# Designing a minibinder against Coetzeevirus replicase

A phenylalanine stands out from a strand of the Coetzeevirus replicase, amid leucine, tyrosine and valine side chains that form an oily patch bordered by charges. This is the target site for a minibinder of 75 residues and three helices. Every structure and every effect on binding described here is computed, not measured.

Target sequence: MSLLDKIKKAQAQPRLEYDLSDLKNGTYDGKLISIKQDTLADYEVYKFDYEVVHGEEHYRFEDVMFVNSDVDKLESQVMFRVVPFYEAGIVKDAAIEKAMSNLPGFFNYIVEKAKDIPVKVRLKHTTYNGKERDDIVLQSVKVPKQAESDDAPF

Starting binder sequence: GLHDYFGSVEEALEKARDLSFELEDYVDAGDAKKAKETFKEAISVLDLVLESGEAEMEDISAIQNTAENIYKKLQ

In silico complex, binder last:
């Protein structure tokens, strides 16, 4: 895929609403759209972004994972977010075995394998001191009708 | 570990929640130095909780996301 093709693909992404204040707590139908690295107060993080269509609006639900220098603890945080894809059969044992040796490659693999696969994402927010807080948790991934390859191409 | 600092994992989770609310005060005041210090303290407490294995990951993630959502307002 050429750089031009990559730019055109990115430009086709719908504009998403970040403000979730009009949405009630509950589980929403969506899809995983990206897992991107970022830095927050000197911490390396990965942001799991889900597109949720509710009514006529397209929302961005964002879940942040903190990168921990302790590999076992990082693995726990990774698996917490990956288990629903594994249970759905779209992330295979071979990919899990390689995940921690190439985390960016593993996340790119997940985004590609989860493309157009429906997910359910829970939104929980509360009001404190007049401010809203949003917690986003992947709940489940729809099981595809066809078996996926068990290769780890990353 | 965790029990060097807290009598229970529940106490540690509550401390992390309290720190996320203190963080909001500093963020609203524009005190970037205090906000960063408070954010790091909250994450450090949550790291102790994570290391203990005594809490559900969802409980840890919820507070991490709350702290991130508050802190990122500083840009």
């Amino acid at each position: 895929m050429s750089l031009l093709d990559k730019i055109k693909k990115a430009q086709a992404q719908p504009r998403l609403e970040y403000d979730l204040s009009d949405l009630k707590n509950g589980t929403y139908d969506g899809k995983l759209i990206s897992i991107k690295q970022d830095t927050l107060a000197d911490y390396e993080v990965y942001k799991f972004d889900y597109e949720v269509v509710h009514g006529e609006e397209h929302y961005r639900f964002e879940d942040v994972m903190f990168v921990n220098s302790d590999v076992d603890k990082l693995e726990s945080q990774v698996m917490f977010r990956v288990v629903p894809f594994y249970e759905a059969g779209i992330v295979k044992d071979a990919a899990i075995e390689k995940a921690m040796s190439n985390l960016p490659g593993f996340f790119n693999y997940i985004v590609e394998k989860a493309k157009d696969i429906p997910v359910k994402v829970r939104l929980k927010h509360t009001t404190y001191n007049g401010k809203e807080r949003d917690d986003i948790v992947l709940q489940s991934v729809k099981v595809p009708k066809q078996a996926e390859s068990d290769d780890a191409p990353f | 570990g965790l029990h060097d600092y807290f009598g229970s994992v529940e106490e540690a989770l509550e401390k992390a929640r309290d720190l996320s609310f203190e963080l909001e005060d500093y963020v609203d005041a524009g005190d970037a130095k205090k906000a960063k210090e408070t954010f790091k303290e909250a994450i450090s407490v949550l790291d102790l909780v994570l290391e203990s294995g005594e809490a559900e990951m969802e409980d840890i993630s919820a507070i991490q996301n709350t702290a991130e959502n508050i802190y990122k307002k500083l840009q």

The binder's second and third helices cover that phenylalanine, target Phe66, while its first helix reaches toward target Tyr128, Lys131 and Arg133. Each design makes a substitution in the parent sequence, meaning the best sequence so far, and is compared with it.

1. What happens when binder Ala62, in the third helix, is changed to Pro? Predicted binding is greatly reduced, and the parent sequence stays. Ala62 rests against target Asp135, whereas the proline design cannot be placed reliably on the target. Proline lacks the backbone hydrogen that a helix needs for its internal bonding, so it probably distorts a helix that supplies much of the interface.

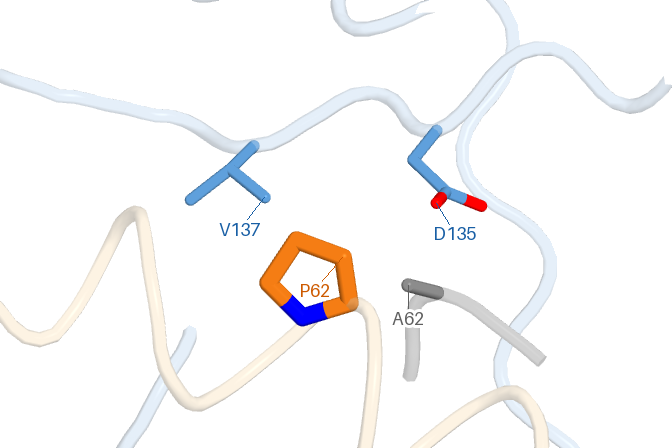
Binder Ala62 to Pro beside target Asp135 and Val137, with the old side chain in gray, the new one in orange and target residues in blue. Throughout, dashed lines are the polar contacts of just the one model drawn; the text counts only contacts that most of the models share.

2. How does Thr66 to Ile, one turn along the same binder helix, fare? It underperforms badly in silico and is dropped. Thr66 lies against target Arg133, but with isoleucine the model finds no dependable binding arrangement. The substitution trades a hydroxyl for a larger hydrocarbon group beside a charged residue, though the contacts alone do not explain so large a loss.

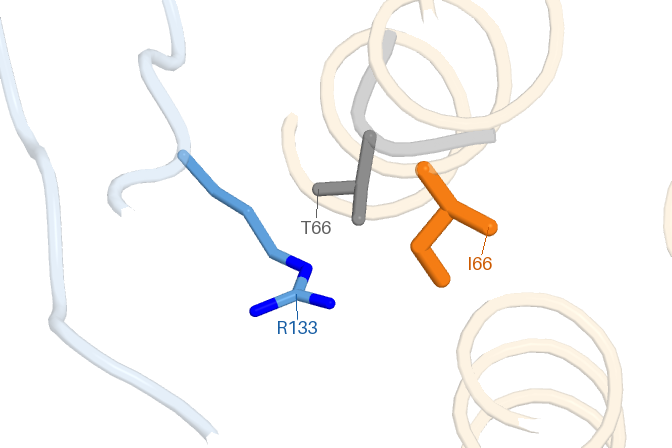
Binder Thr66 to Ile near target Arg133, with the variant overlaid on the parent's pose.

3. What follows from Asn65 to His in the binder's third helix? The modelled interaction gets much weaker, so asparagine stays. Asn65 hydrogen bonds to target Asp63 and to the backbone of target Val64; the histidine design has no well-defined position on the target. A backbone partner has little freedom to move, and a bulkier ring probably cannot reproduce the amide's geometry.

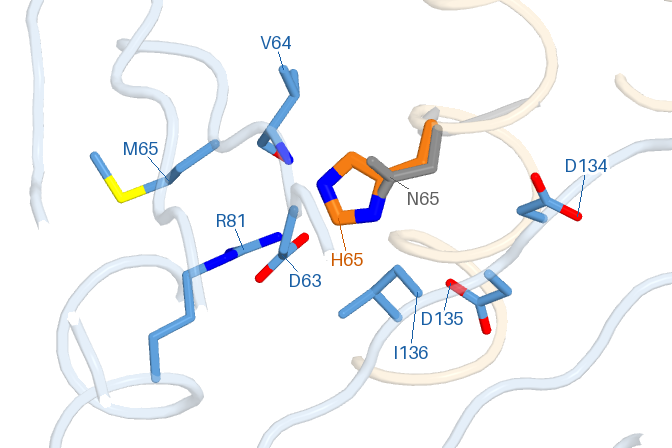
Binder Asn65 to His, overlaid on the parent's pose, among target residues including Asp63, Val64, Arg81 and Asp135.

4. Does Ile43 to Leu, in the binder's second helix, make a difference? It is predicted to weaken binding severely and is not kept. Ile43 sits against the rings of target Tyr43 and Phe66, while the leucine design yields no trustworthy complex. The two side chains have the same atoms but branch at different points, which suggests that shape matters here as well as hydrophobicity.

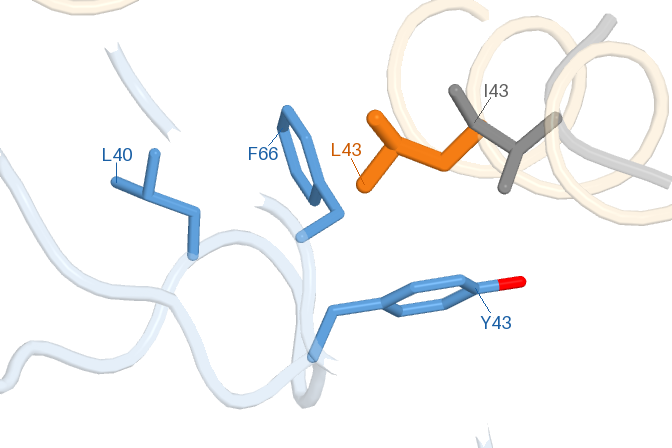
Binder Ile43 to Leu beside target Leu40, Tyr43 and Phe66.

5. What is the effect of Phe21 to Ser in the binder's first helix? By the model, this design is far less likely to bind, and the parent sequence stands. Phe21 leans on target Tyr128 and Arg133. With serine the binder's placement becomes uncertain, perhaps because so short a side chain gives up the ring's contacts without reaching any replacement.

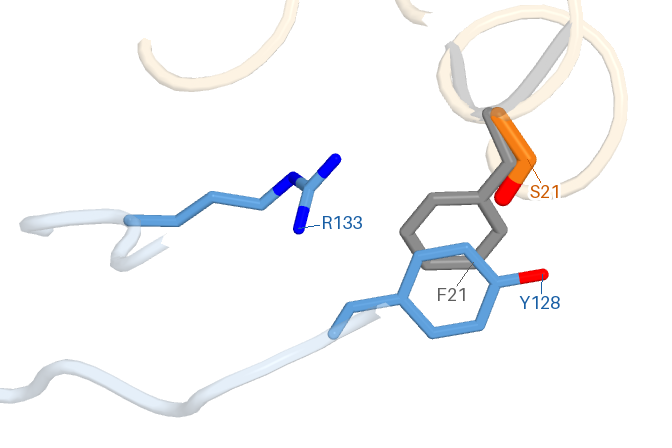
Binder Phe21 to Ser, overlaid on the parent's pose, near target Tyr128 and Arg133.

6. And what of binder Phe21 to Asn? Predicted binding is again sharply reduced, so the starting sequence remains the parent. The ring that met target Tyr128 and Arg133 is gone, and no reliable complex emerges in which to examine the amide. Asparagine can form hydrogen bonds, but in this sequence that ability apparently does not make up for the ring.

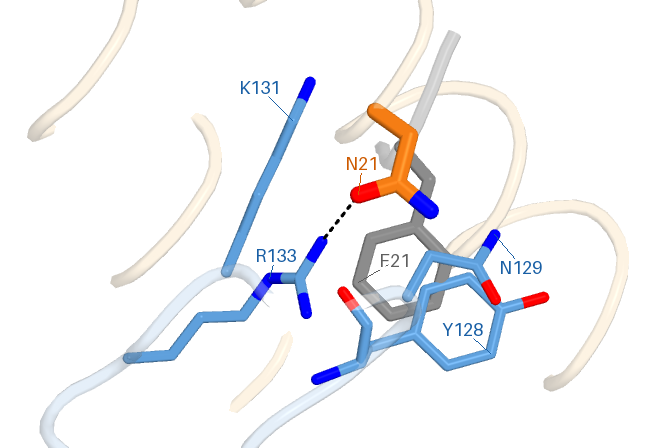
Binder Phe21 to Asn near target Tyr128, Asn129, Lys131 and Arg133.

7. What does Ser20 to Ala, next door in the binder's first helix, do? It is predicted to strengthen binding greatly, and this design becomes the parent sequence. Neither residue is in steady contact with the target. Elsewhere, binder Ser61 gains a hydrogen bond to target Asp63, binder Glu58 is no longer close to the like charge of target Asp135, and binder Glu24 loses its packing against target Lys131. Alanine favors helices more than serine does, so it may steady the binder's fold, although the contacts do not establish the cause.

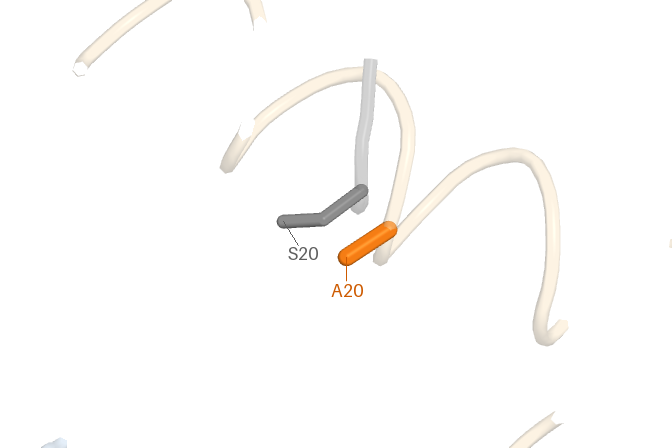
Binder Ser20 to Ala, with no target residue near enough to be drawn.

8. How does the new parent respond to Lys40 to Ala in its second helix? The modelled interaction becomes far weaker, and lysine is retained. Lys40 lies along target Asp42 and Tyr43 and forms a salt bridge with the aspartate. Alanine offers neither the long chain nor the charge, and the design cannot be positioned with confidence. Either loss could be responsible.

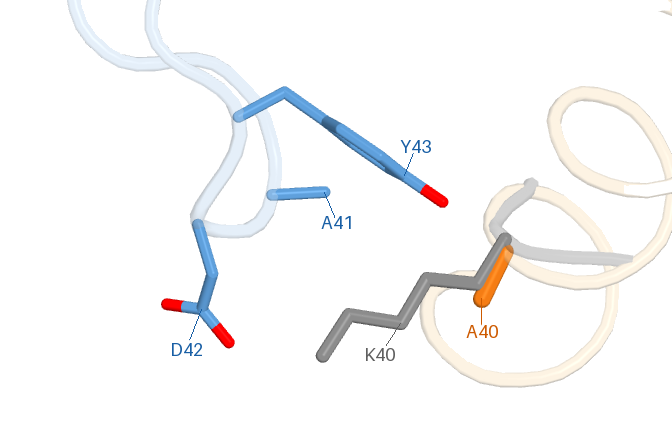
Binder Lys40 to Ala, overlaid on the parent's pose, beside target Ala41, Asp42 and Tyr43.

9. What comes of Glu68 to Tyr in the binder's third helix? Predicted binding is improved, and Tyr68 is carried forward with Ala20. Glu68 touches target Leu40 and Val64 and makes a salt bridge with target Lys47, but sits near the like charge of target Glu62. Tyrosine spreads across target Leu40, Val45, Lys47, Val64 and Phe66 and hydrogen bonds to target Asp38. Broader coverage and relief from repulsion plausibly outweigh the lost salt bridge. Other contacts shift too: binder Glu24 regains target Lys131, binder Asn65 moves its packing from target Asp63 to Val64, binder Ser61 loses target Asp63 and Phe80, and binder Lys72 approaches the like charge of target Lys47.

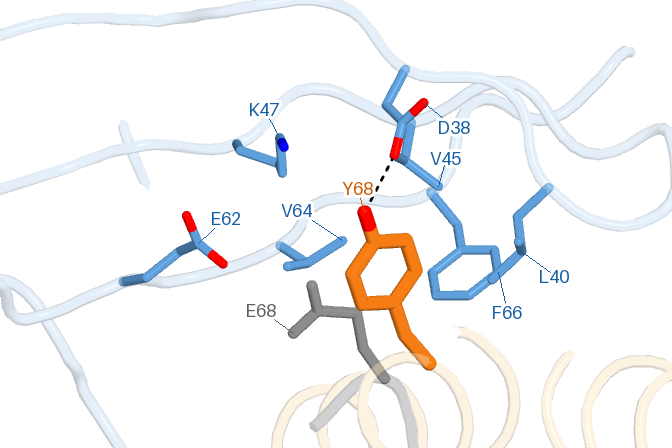
Binder Glu68 to Tyr among target Asp38, Leu40, Val45, Lys47, Glu62, Val64 and Phe66.

10. With Ala20 and Tyr68 in place, how does binder Thr66 to Ile fare? Predicted binding is essentially unchanged, and threonine stays. Isoleucine rests on target Arg133 as threonine does, while binder Lys72 exchanges its proximity to target Lys47 for a salt bridge with target Glu62. The substitution that was so costly in design 2 is tolerated here, possibly because this parent holds its position more securely.

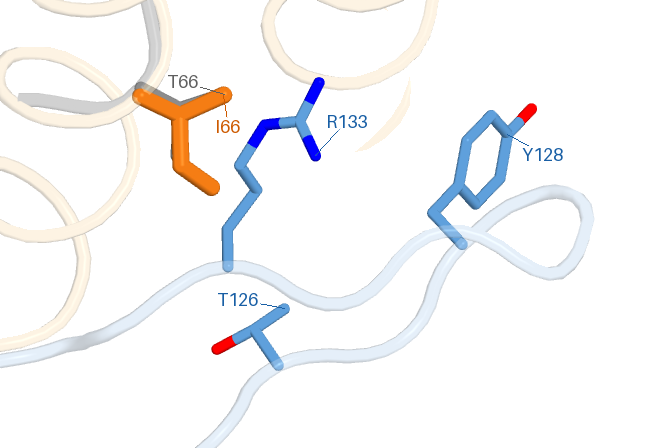
Binder Thr66 to Ile near target Thr126, Tyr128 and Arg133.

11. What does binder Phe21 to Asn do in this same parent sequence? The design outperforms its parent in silico and replaces it. Here Phe21 touches only target Tyr128, whereas Asn21 hydrogen bonds to that residue's backbone and to target Arg133, and lies against target Lys131. Binder Asp25 also gains a salt bridge with target Lys131, while binder Asp18 and Asn65 settle against target Tyr128 and Asp63, respectively. An amide seems to suit this polar edge, but design 6 implies that it needs support from Ala20, Tyr68 or both.

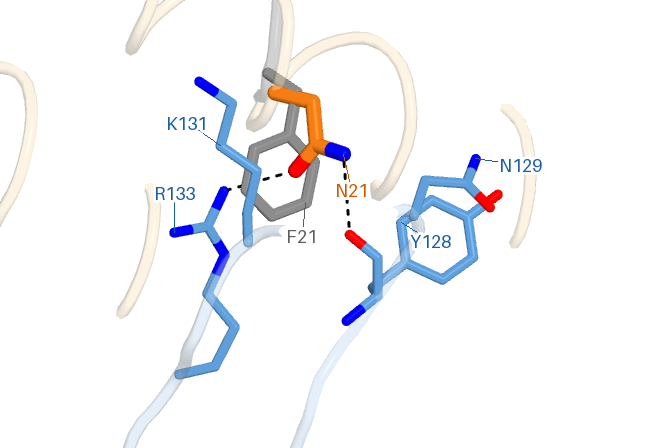
Binder Phe21 to Asn beside target Tyr128, Asn129, Lys131 and Arg133.

12. Does Glu14 to Asp, in the binder's first helix, alter the prediction? The design is about as likely to bind as its parent, by the model, and is not adopted. Both side chains only graze target Tyr128. Shortening a peripheral residue while keeping its charge presumably changes little that the target encounters.

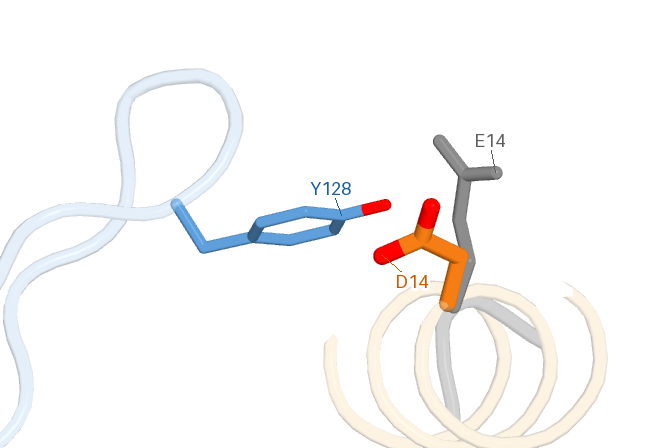
Binder Glu14 to Asp near target Tyr128.

13. What results from Tyr71 to Phe, late in the binder's third helix? The modelled interaction is about as strong as before, and tyrosine remains. Either ring lies against target Leu40 and Ala41. Since the substitution removes only the hydroxyl, the ring appears to provide whatever this position contributes.

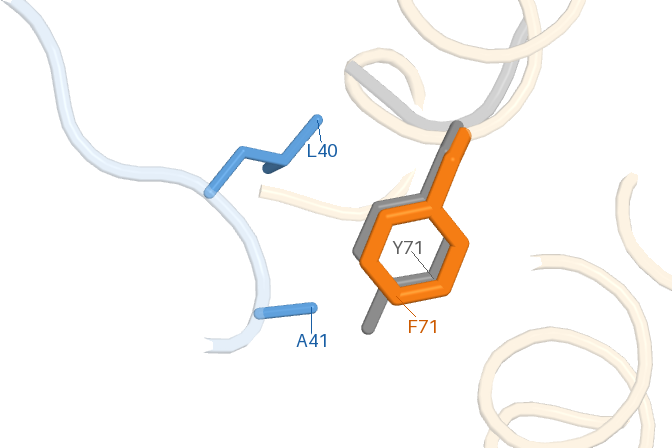
Binder Tyr71 to Phe beside target Leu40 and Ala41.

14. How does Ile43 to Val, in the binder's second helix, compare with the parent? The two perform about equally in silico, so isoleucine stays. Valine, though smaller, preserves the contacts with target Tyr43 and Phe66. Like isoleucine and unlike leucine, it branches close to the backbone, which may be the shape that fits these rings. Leucine was tried only in the starting sequence, however, so the different parent could also explain the contrast.

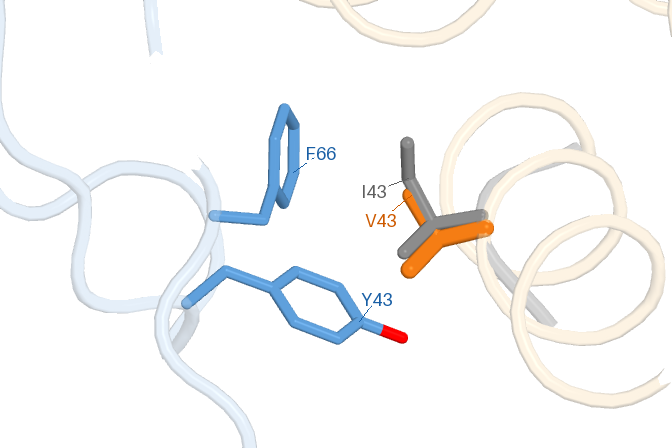
Binder Ile43 to Val beside target Tyr43 and Phe66.

15. What is the consequence of Glu58 to Gln in the binder's third helix? Predicted binding holds roughly level, and the parent sequence is retained. Glu58 touches target Phe80 and Val137 and forms a salt bridge with target Arg122, but in this parent it is again near the negative charge of target Asp135. Glutamine keeps only the Phe80 contact. The lost attractions and the relieved repulsion may roughly cancel.

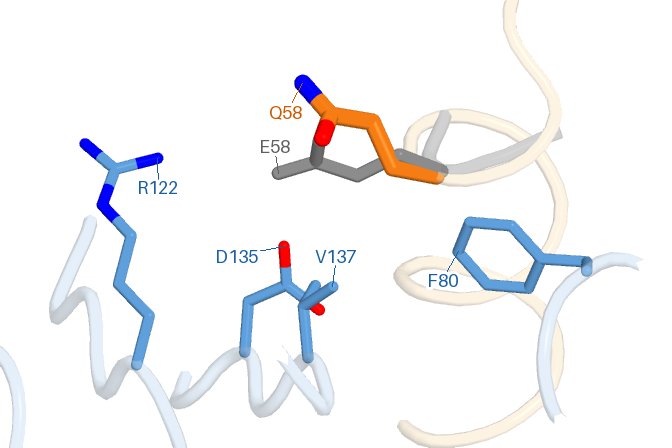
Binder Glu58 to Gln among target Phe80, Arg122, Asp135 and Val137.

16. What happens with Tyr68 to His in the binder's third helix? Predicted binding is about unchanged, and tyrosine is kept. Histidine still covers target Leu40, Val64 and Phe66, but gives up target Val45 and Lys47 and the hydrogen bond to target Asp38. That bond therefore looks dispensable, provided a flat ring still lies over the hydrophobic patch.

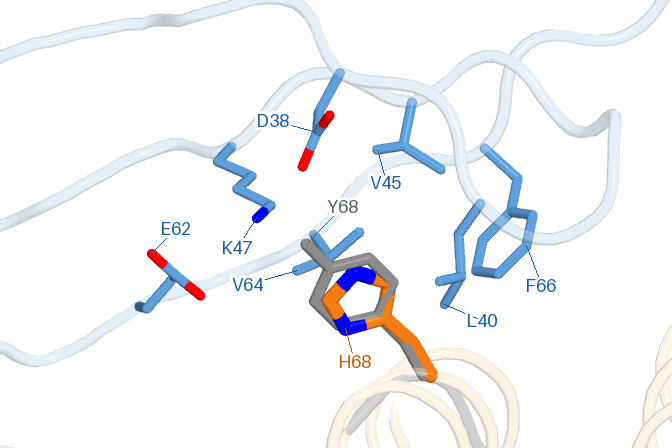
Binder Tyr68 to His among target Asp38, Leu40, Val45, Lys47, Glu62, Val64 and Phe66.

17. And how does binder Tyr68 to Leu fare? It is predicted to weaken binding greatly, so the parent sequence stands. Leucine touches target Val45, Val64 and Phe66 but loses target Asp38, Leu40 and Lys47. Binder Ser61 gains contact with target Phe80, yet the second helix loosens: binder Lys36 leaves target Ala41, binder Phe39 leaves target Phe66, and binder Lys40 loses its salt bridge with target Asp42. Glutamate, tyrosine and histidine all reach target Leu40 and carry polar groups, so leucine's shape or purely oily character may seat the binder less well.

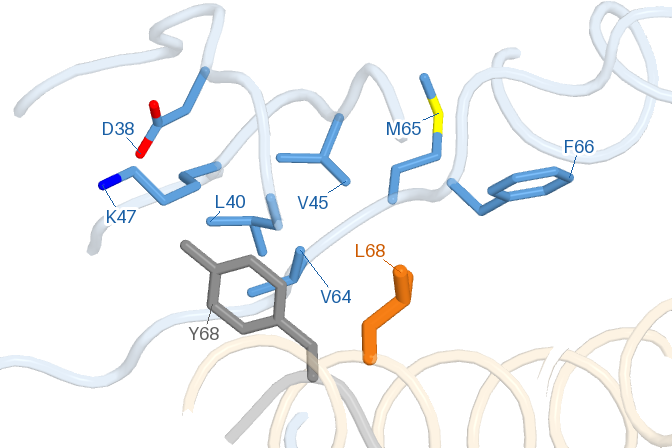
Binder Tyr68 to Leu among target Asp38, Leu40, Val45, Lys47, Val64, Met65 and Phe66.

The best sequence overall is design 11, which carries Ser20 to Ala, Phe21 to Asn and Glu68 to Tyr. Its predicted binding is greatly improved over the start, and its interface is modelled with confidence.

Final binder sequence: GLHDYFGSVEEALEKARDLANELEDYVDAGDAKKAKETFKEAISVLDLVLESGEAEMEDISAIQNTAYNIYKKLQ

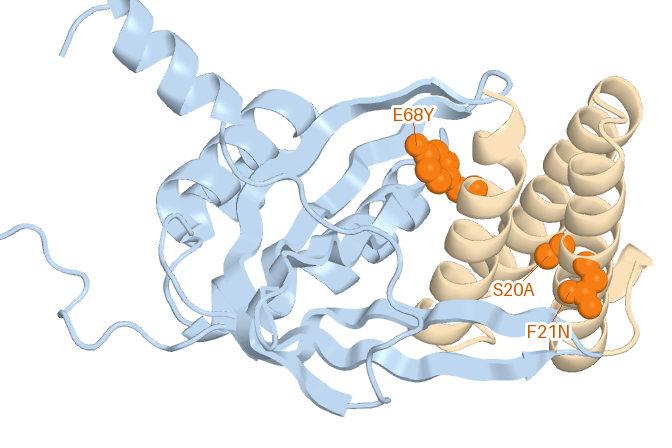
The whole final complex, with the target in pale blue, the binder in pale orange and the side chains that differ from the start as orange spheres.

The predictions favor a binder that covers the target's Leu40, Tyr43, Val64 and Phe66 with closely fitting side chains. Binder position 68 does best with a ring bearing a polar group, tyrosine or histidine. Position 43 accepts isoleucine or valine, and position 71 tyrosine or phenylalanine. Binder Phe39 also lies on this patch, though no design tests it.

Around the patch, the predictions favor well-placed polar groups on the binder: Lys40 opposite target Asp42, Asn65 against target Asp63 and the Val64 backbone, and, once Ala20 and Tyr68 are present, Asn21 beside target Tyr128, Lys131 and Arg133. Alanine is strongly preferred to serine at binder position 20 despite having no steady contact with the target. Binder positions 14 and 58 tolerate conservative substitutions.

The changes to avoid in the binder, by the model, are proline at 62, histidine at 65, alanine at 40 and leucine at 68, along with leucine at 43 and serine at 21, at least in the parents where they were tried. That qualification matters, because the same substitution at position 21 or 66 can have a very different predicted effect once the rest of the binder has changed.